# Changing a minibinder against UDP-glucose 4-epimerase

The target is a bacterial UDP-glucose 4-epimerase, the enzyme that interconverts UDP-glucose and UDP-galactose. The chain used here may be only part of it. The binding site spans helix, strand and loop residues, largely near that chain's end.

Target sequence: MRVLVTGGSGYIGSHTCVQLLQNGHDVIILDNLCNSKRSVLPVIERLGGKHPTFVEGDIRNEALMTEILHDHAIDTVIHFAGLKAVGESVQKPLEYYDNNVNGTLRLISAMRAANVKKLYF

Starting binder, 91 residues: SNLVEFELDGSEKSVILAVVYNFLRALLDDNDDDLSDDEKDEIVDKFLKIMKKNGKTASDDTVEALREMAKNIGEIDPKKYAEKIIKLLKQ

The two are predicted to dock like this:
Amino acid sequence: MRVLVTGGSGYIGSHTCVQLLQNGHDVIILDNLCNSKRSVLPVIERLGGKHPTFVEGDIRNEALMTEILHDHAIDTVIHFAGLKAVGESVQKPLEYYDNNVNGTLRLISAMRAANVKKLYF
Amino acid sequence: SNLVEFELDGSEKSVILAVVYNFLRALLDDNDDDLSDDEKDEIVDKFLKIMKKNGKTASDDTVEALREMAKNIGEIDPKKYAEKIIKLLKQ
Repeated sequence: MRVLVTGGSGYIGSHTCVQLLQNGHDVIILDNLCNSKRSVLPVIERLGGKHPTFVEGDIRNEALMTEILHDHAIDTVIHFAGLKAVGESVQKPLEYYDNNVNGTLRLISAMRAANVKKLYF
Repeated sequence: SNLVEFELDGSEKSVILAVVYNFLRALLDDNDDDLSDDEKDEIVDKFLKIMKKNGKTASDDTVEALREMAKNIGEIDPKKYAEKIIKLLKQ
């Protein structure tokens, strides 16, 4: 399968990417590197035994998301981007999370445009 | 289990479920075990209010589904979570 993993260089996403690669899947990693380091990418490749494609970017960029989904013929999206950034406190104002909500809405819009229907969280 | 598969069928329901559950999982996954079911329902209602501001209004059935999903959110073990994804992709 051809799998887009948003936040794929982060704490949770990196484990998923390694196992996807170990099982022979093609992995495209999208990460803005706000909560992760580029140095994780060689580790993912070494442990996965296969090269992942990396795209530095943000899910709020709908044009970029549409391009990735089309050009890599993505079958499935696994969405981890934003998970750690919003999990710090339930008491934070919901306006704090508004950008992440809009980011996910743009990801879904790009998926609809590319006819990609499978989404995992 | 925190792993949820969504099929985006073009309906407003599928969009609301995907967006709200994403943030519920991220918010509730930080070991905030003190939340009652009523407090979790309040958080769901807050996210649905944001979705409404974005033009997405949840049906009663969608609200009920999200409240049930929120009660099943727990800690994520990244290795076990990846194993579950691999099993689902083999089906």

Every structure and binding outcome here is computed, and none is measured. Each design is compared with the parent sequence, the best so far, and its changes carry forward only if it comes out ahead. Residues belong to the binder unless marked as the target's.

## Design 1: E5D/F47M/I50P

Strand residue E5 hydrogen-bonds to target Y120. In helix 2, I50 touches target V101, while F47 has no lasting contact. How do these replacements fare?

Prediction: Affinity is expected to fall, and no reliable binding pose emerges. Proline may disrupt helix 2, though its effect is not isolated.

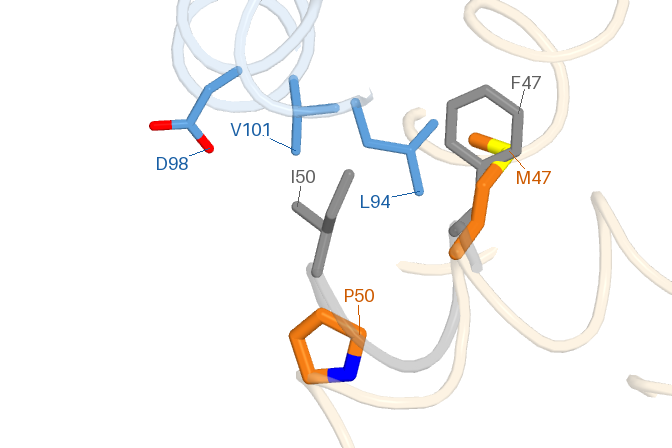
I50P and F47M near target L94, D98 and V101, with old side chains gray, new ones orange and target residues blue. Each close-up shows one of several predicted models, with close polar atoms joined by dashes; the text follows the consensus of the predictions, so the two can differ.

## Design 2: F23W/I86M

F23 in helix 1 rests against target N100, V101 and T104, and I86 in helix 4 against target Q19 and L20. What do tryptophan and methionine bring?

Prediction: The calculation disfavors them and leaves the binder's placement uncertain. Tryptophan may be too bulky here.

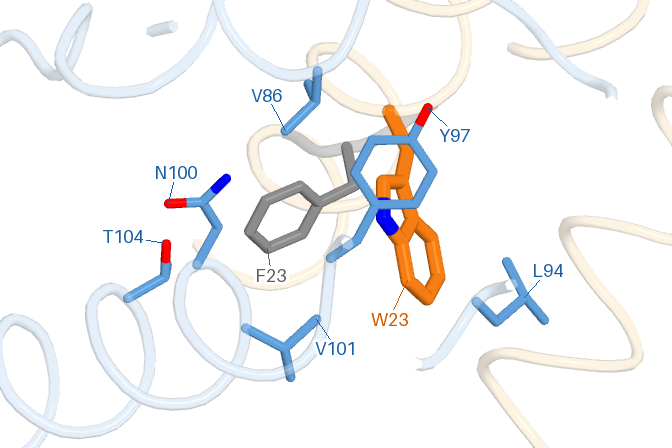
F23W near target N100, V101 and T104.

## Design 3: F6K/A18F/I85L

Strand residue F6 pairs its backbone with target L119 and, like A18 in helix 1, touches target F121. I85 in helix 4 meets target T16 and I78. How does this combination compare?

Prediction: It comes out behind, with no dependable pose. Added charge or bulk beside the ring of target F121 could be responsible.

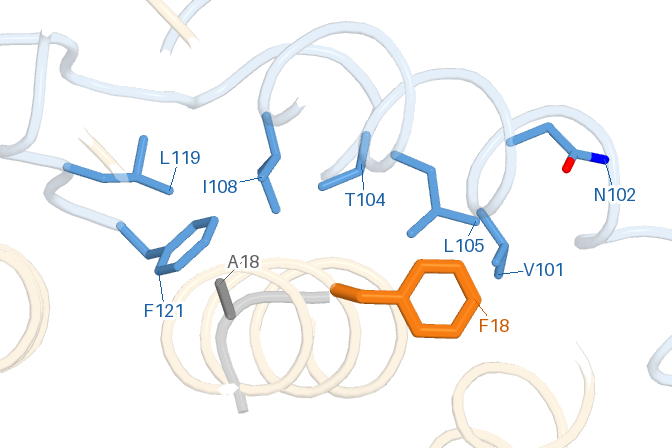
A18F near target I108, L119 and F121.

## Design 4: V19L/F23L

These helix 1 residues share target V101 and T104, with V19 also reaching target L105. What happens with leucine at both?

Prediction: A predicted loss follows, and the complex is unresolved. Both stay hydrophobic, so shape may matter.

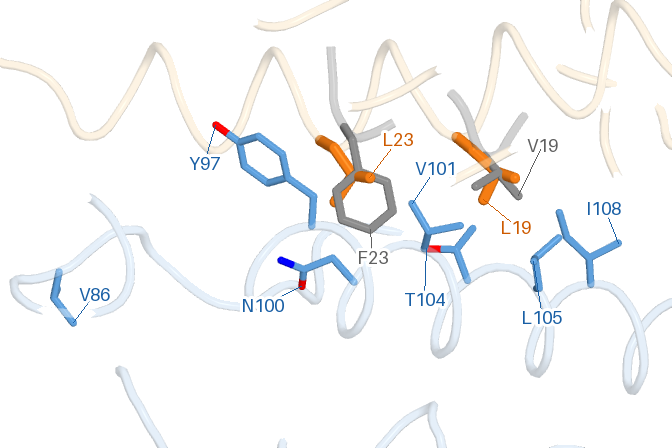
V19L and F23L facing target V101, T104 and L105.

## Design 5: Y21N/R25N/D30N

In helix 1, Y21 grazes target F121, while R25 lies against it and hydrogen-bonds to its backbone. Loop residue D30 has no regular partner. What does asparagine do?

Prediction: Computed affinity falls, and no convincing pose is found. Asparagine probably lacks arginine's reach, and it is also a poor helix former.

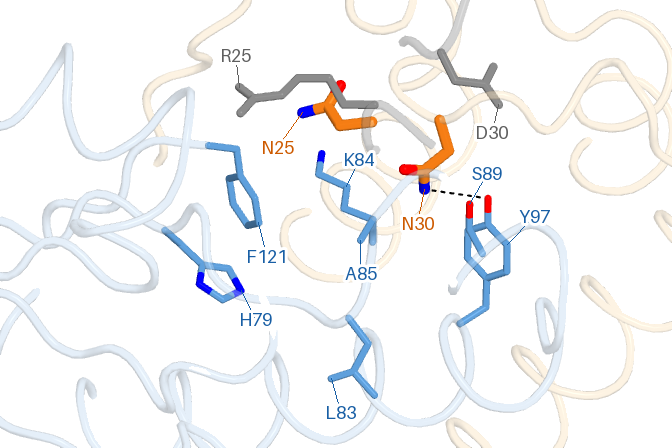
D30N and R25N near target H79, K84 and F121.

## Design 6: F23V/D30K/D32V

F23 contacts target N100, V101 and T104, whereas loop residues D30 and D32 hold nothing steadily. What follows from a smaller side chain and a less acidic loop?

Prediction: The design is disfavored by the calculation and has no trustworthy pose. Lysine at 30 might repel nearby target K84.

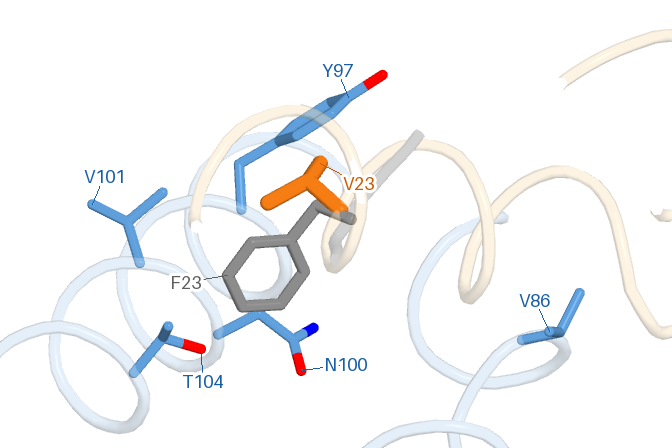
F23V near target N100, V101 and T104.

## Design 7: F6L/F23V/K46E

F6 touches target F121, F23 the patch around target V101, and K46 in helix 2 target L94. How does valine at 23 fare in this company?

Prediction: Predicted affinity rises, and this becomes the parent sequence. L6 keeps the backbone bond to target L119 but leaves target F121. V23 retains target N100 and V101, and E46 meets target Y97. No single change earns the credit, but F23V alone seems unlikely to explain design 6.

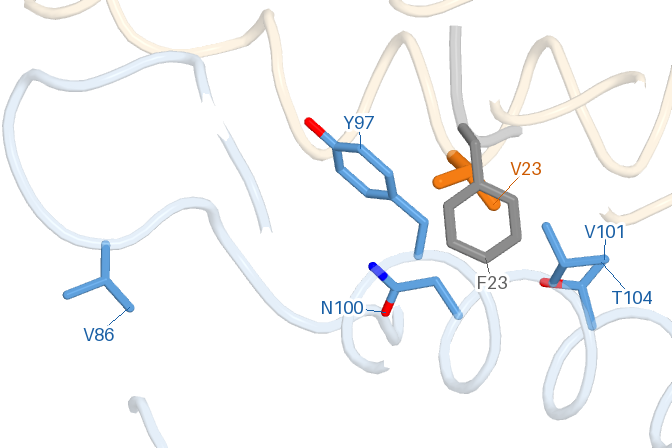
F23V beside target Y97, N100 and V101.

## Design 8: L8M/E83R/L88V

Loop residue L8 nestles against target I108, M111 and K117, with a backbone bond to the last. In helix 4, E83 brushes target Q19 and L88 touches target Y120. What effect do these changes have?

Prediction: Computed affinity holds about level, so the parent sequence stays. M8 trades target M111 for L119 and keeps the backbone bond. V88 still reaches target Y120, and R83 has no stable partner. The hydrophobic replacements appear to do similar work.

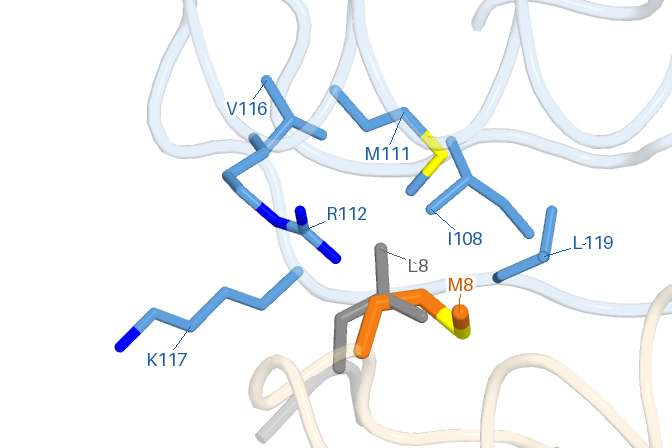
L8M among target I108, M111, K117 and L119.

## Design 9: E5L/I50M/I86T

E5 hydrogen-bonds to target Y120, I50 now touches target Y97, D98 and V101, and I86 meets target Q19, L20 and N23. Where does this trio land?

Prediction: It roughly ties in the calculation and is not kept. L5 lies against target Y120, M50 moves to target L94, and T86 retains target Q19 and L20. The hydrogen bond at position 5 seems dispensable.

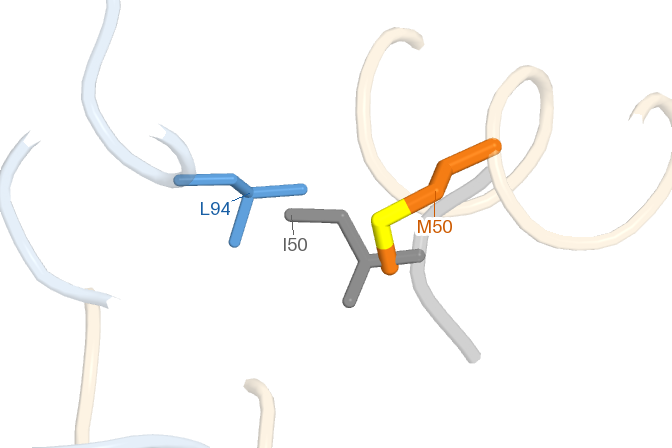
I50M beside target L94.

## Design 10: L6F/P78V/L89I

L6 pairs with target L119, loop residue P78 touches target Y11, I12 and H15, and L89 in helix 4 meets target M1 and Y120. What happens as phenylalanine returns with these partners?

Prediction: The predicted loss is large, with no credible pose. The starting binder accommodates F6, so suspicion falls more on the other changes.

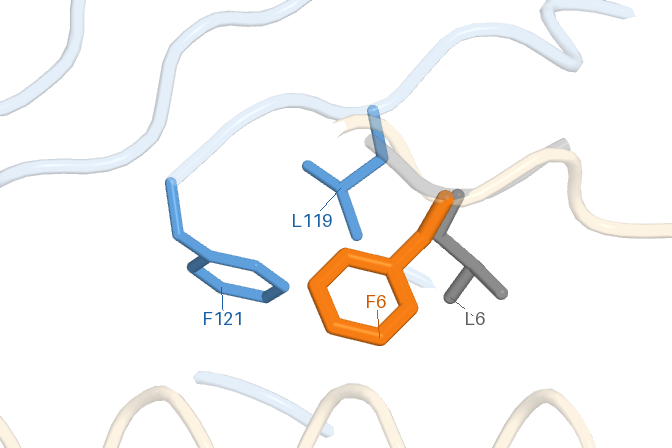
L6F beside target L119 and F121.

## Design 11: E5M/A26I/N31E

E5 bonds to target Y120, A26 in helix 1 only skims target K84, and loop residue N31 has no steady partner. How do longer side chains compare?

Prediction: They come out ahead, giving a new parent sequence. M5 rests on target Y120, I26 reaches target G82 and K84, and E31 remains free. R25 gains a hydrogen bond to the backbone of target H79. Isoleucine plausibly fills space that alanine leaves empty.

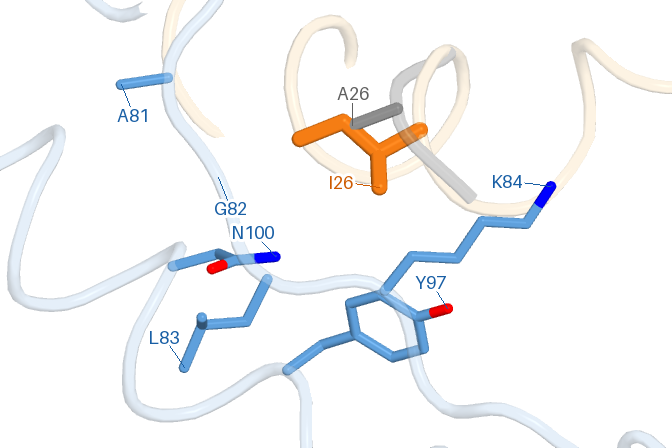
A26I beside target G82, L83 and K84.

## Design 12: E83Q/I85K

In helix 4, E83 lightly touches target Q19 and I85 leans on target I78. What does a more positive helix do?

Prediction: The calculation favors it, and both changes carry forward. Q83 makes a backbone hydrogen bond with target Q19. K85 touches target I78 and F80 and bonds to the backbone of target F121. Lysine may suit this spot by combining a greasy stem with a polar tip.

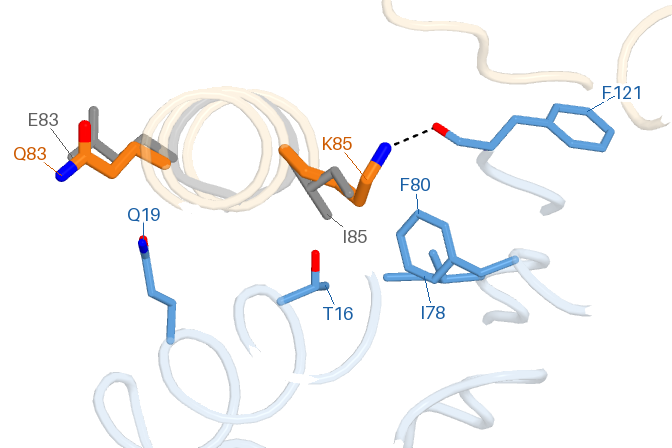
I85K and E83Q near target Q19, I78, F80 and F121.

## Design 13: A82T/K85F

A82 in helix 4 sits against target H15, T16 and Q19, while K85 bonds to target F121. How do threonine and phenylalanine fare?

Prediction: Predicted affinity falls sharply. The pose shifts, and neither new residue holds the target, although L3 gains target I78, F80 and Y120. Threonine may crowd alanine's place, and phenylalanine cannot supply lysine's hydrogen bond.

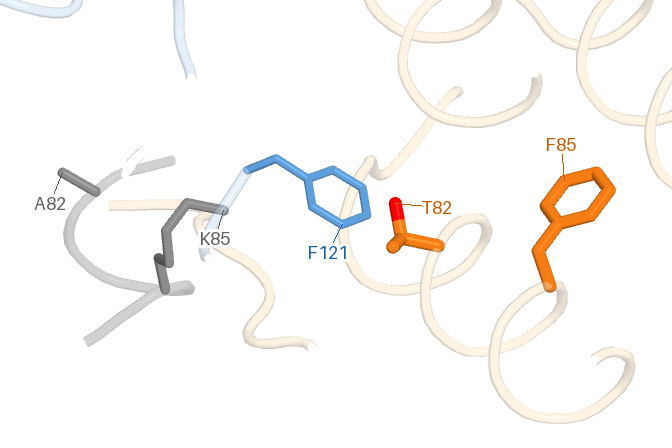
K85F and A82T, with target F121.

## Design 14: D33L/A58L/L89I

Loop residues D33 and A58 have no persistent contacts, while L89 touches target M1 and Y120. What comes of these hydrophobic replacements?

Prediction: The design lands far behind, its pose undetermined. L89I also appears in design 10, hinting that branching near the backbone suits this helix position poorly.

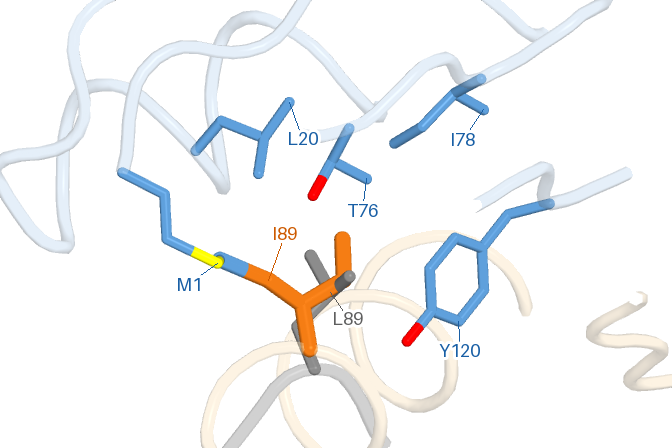
L89I near target M1, I78 and Y120.

## Design 15: D33S/A82S/L88Y

D33 is unengaged, A82 meets target H15, T16 and Q19, and L88 touches target Y120. What do hydroxyl groups contribute?

Prediction: They bring a large predicted loss. None of the new residues keeps a contact, and D30 loses a salt bridge with target K84. As in design 13, a polar residue at 82 may unsettle helix 4.

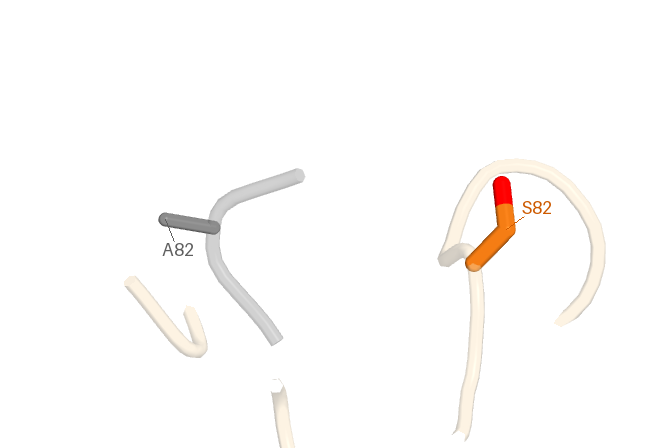
Close-up of the binder's A82S change.

## Design 16: V23L/E46Y/P78V

V23 now touches target N100, E46 target L94, and P78 target Y11, I12 and H15. How does the calculation treat this set?

Prediction: It is strongly disfavored. Yet all three positions keep their partners, and L23 adds target Y97. R25 loses its bond to target H79, but the contacts hardly explain so large a drop. Proline's rigidity may matter, since design 10 also removes it.

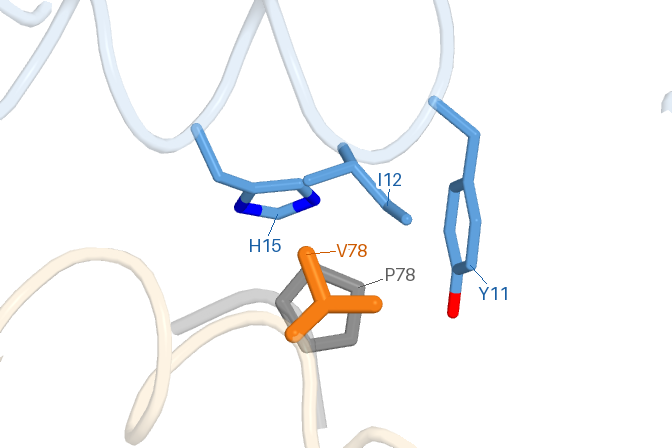
P78V against target Y11, I12 and H15.

## Design 17: L6F/D33L/D77E

L6 pairs with target L119 and now touches target F121. Loop residues D33 and D77 make no lasting contact. How does phenylalanine fare with these partners?

Prediction: A predicted gain makes this the parent sequence. F6 keeps both contacts, while L33 and E77 stay off the target. L3 picks up target I78, F80 and Y120, as N22 and R25 release target H79. Better hydrophobic packing may help, though design 13 makes the same L3 contacts, so the cause is unclear.

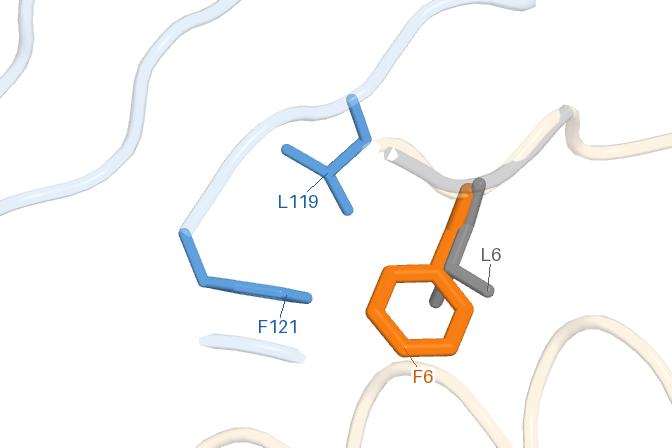
L6F next to target L119 and F121.

## Design 18: V23F/Q83E/K85I

V23 touches target Y97, N100 and V101, while Q83 and K85 no longer have steady partners. What happens when all three revert to their starting residues?

Prediction: Computed affinity falls steeply. F23 keeps only target Y97, E83 and I85 stay unengaged, and K53 loses its salt bridge with target D98. Valine probably fits this pose better than the bulky ring.

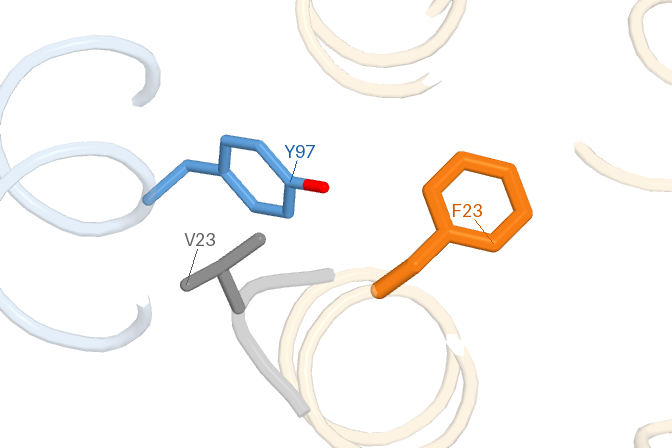
V23F beside target Y97.

## Design 19: A18V/I50K

A18 touches target F121, and I50 lies against target Y97, D98 and V101. What do valine and lysine offer?

Prediction: The pair comes out far behind, without a reliable pose. Valine may crowd target F121, echoing design 3, or lysine may suit the largely hydrophobic patch poorly.

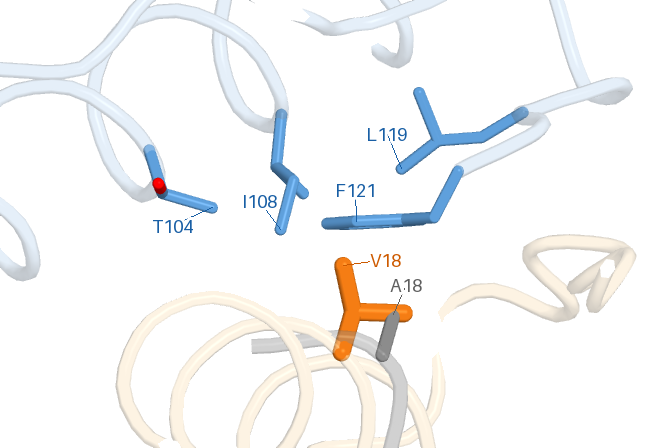
A18V near target T104, I108, L119 and F121.

## What this target wants from a binder

Design 17 is the best overall, with a confidently modelled interface and predicted affinity far above the start. It carries E5M/F23V/A26I/N31E/D33L/K46E/D77E/E83Q/I85K, with F6 restored.

Final sequence: SNLVMFELDGSEKSVILAVVYNVLRILLDDEDLDLSDDEKDEIVDEFLKIMKKNGKTASDDTVEALREMAKNIGEIEPKKYAQKKIKLLKQ

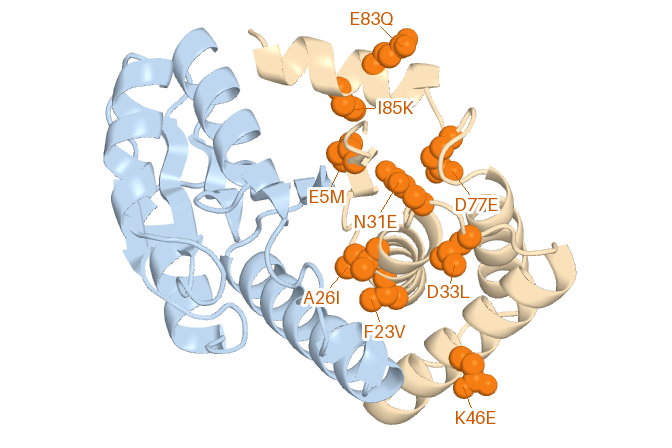
The final complex, with the target pale blue, the binder pale orange and side chains that differ from the start as orange spheres.

Because changes arrive in groups, individual preferences are inferences. The predictions favor backbone pairing of V4, F6 and L8 with target F121, L119 and K117, supported by hydrophobic side chains at 3, 5, 6 and 8. Target F121 is also surrounded by small A18, aromatic Y21, N22 and the long, hydrogen-bonding R25.

Along the target's helix, the predictions favor compact valines at 15, 19 and 23, with I26, L27, F47 and I50 gathered around target Y97. Polar partners complete the site: N22 with target N100, D30 with target K84, and K53 with target D98.

The calculations argue for avoiding larger residues at 18 and 23, proline or lysine at 50, and loss of the acid at 30. They also favor keeping P78, A82, K85 and L89, although these make no steady contact in the final model.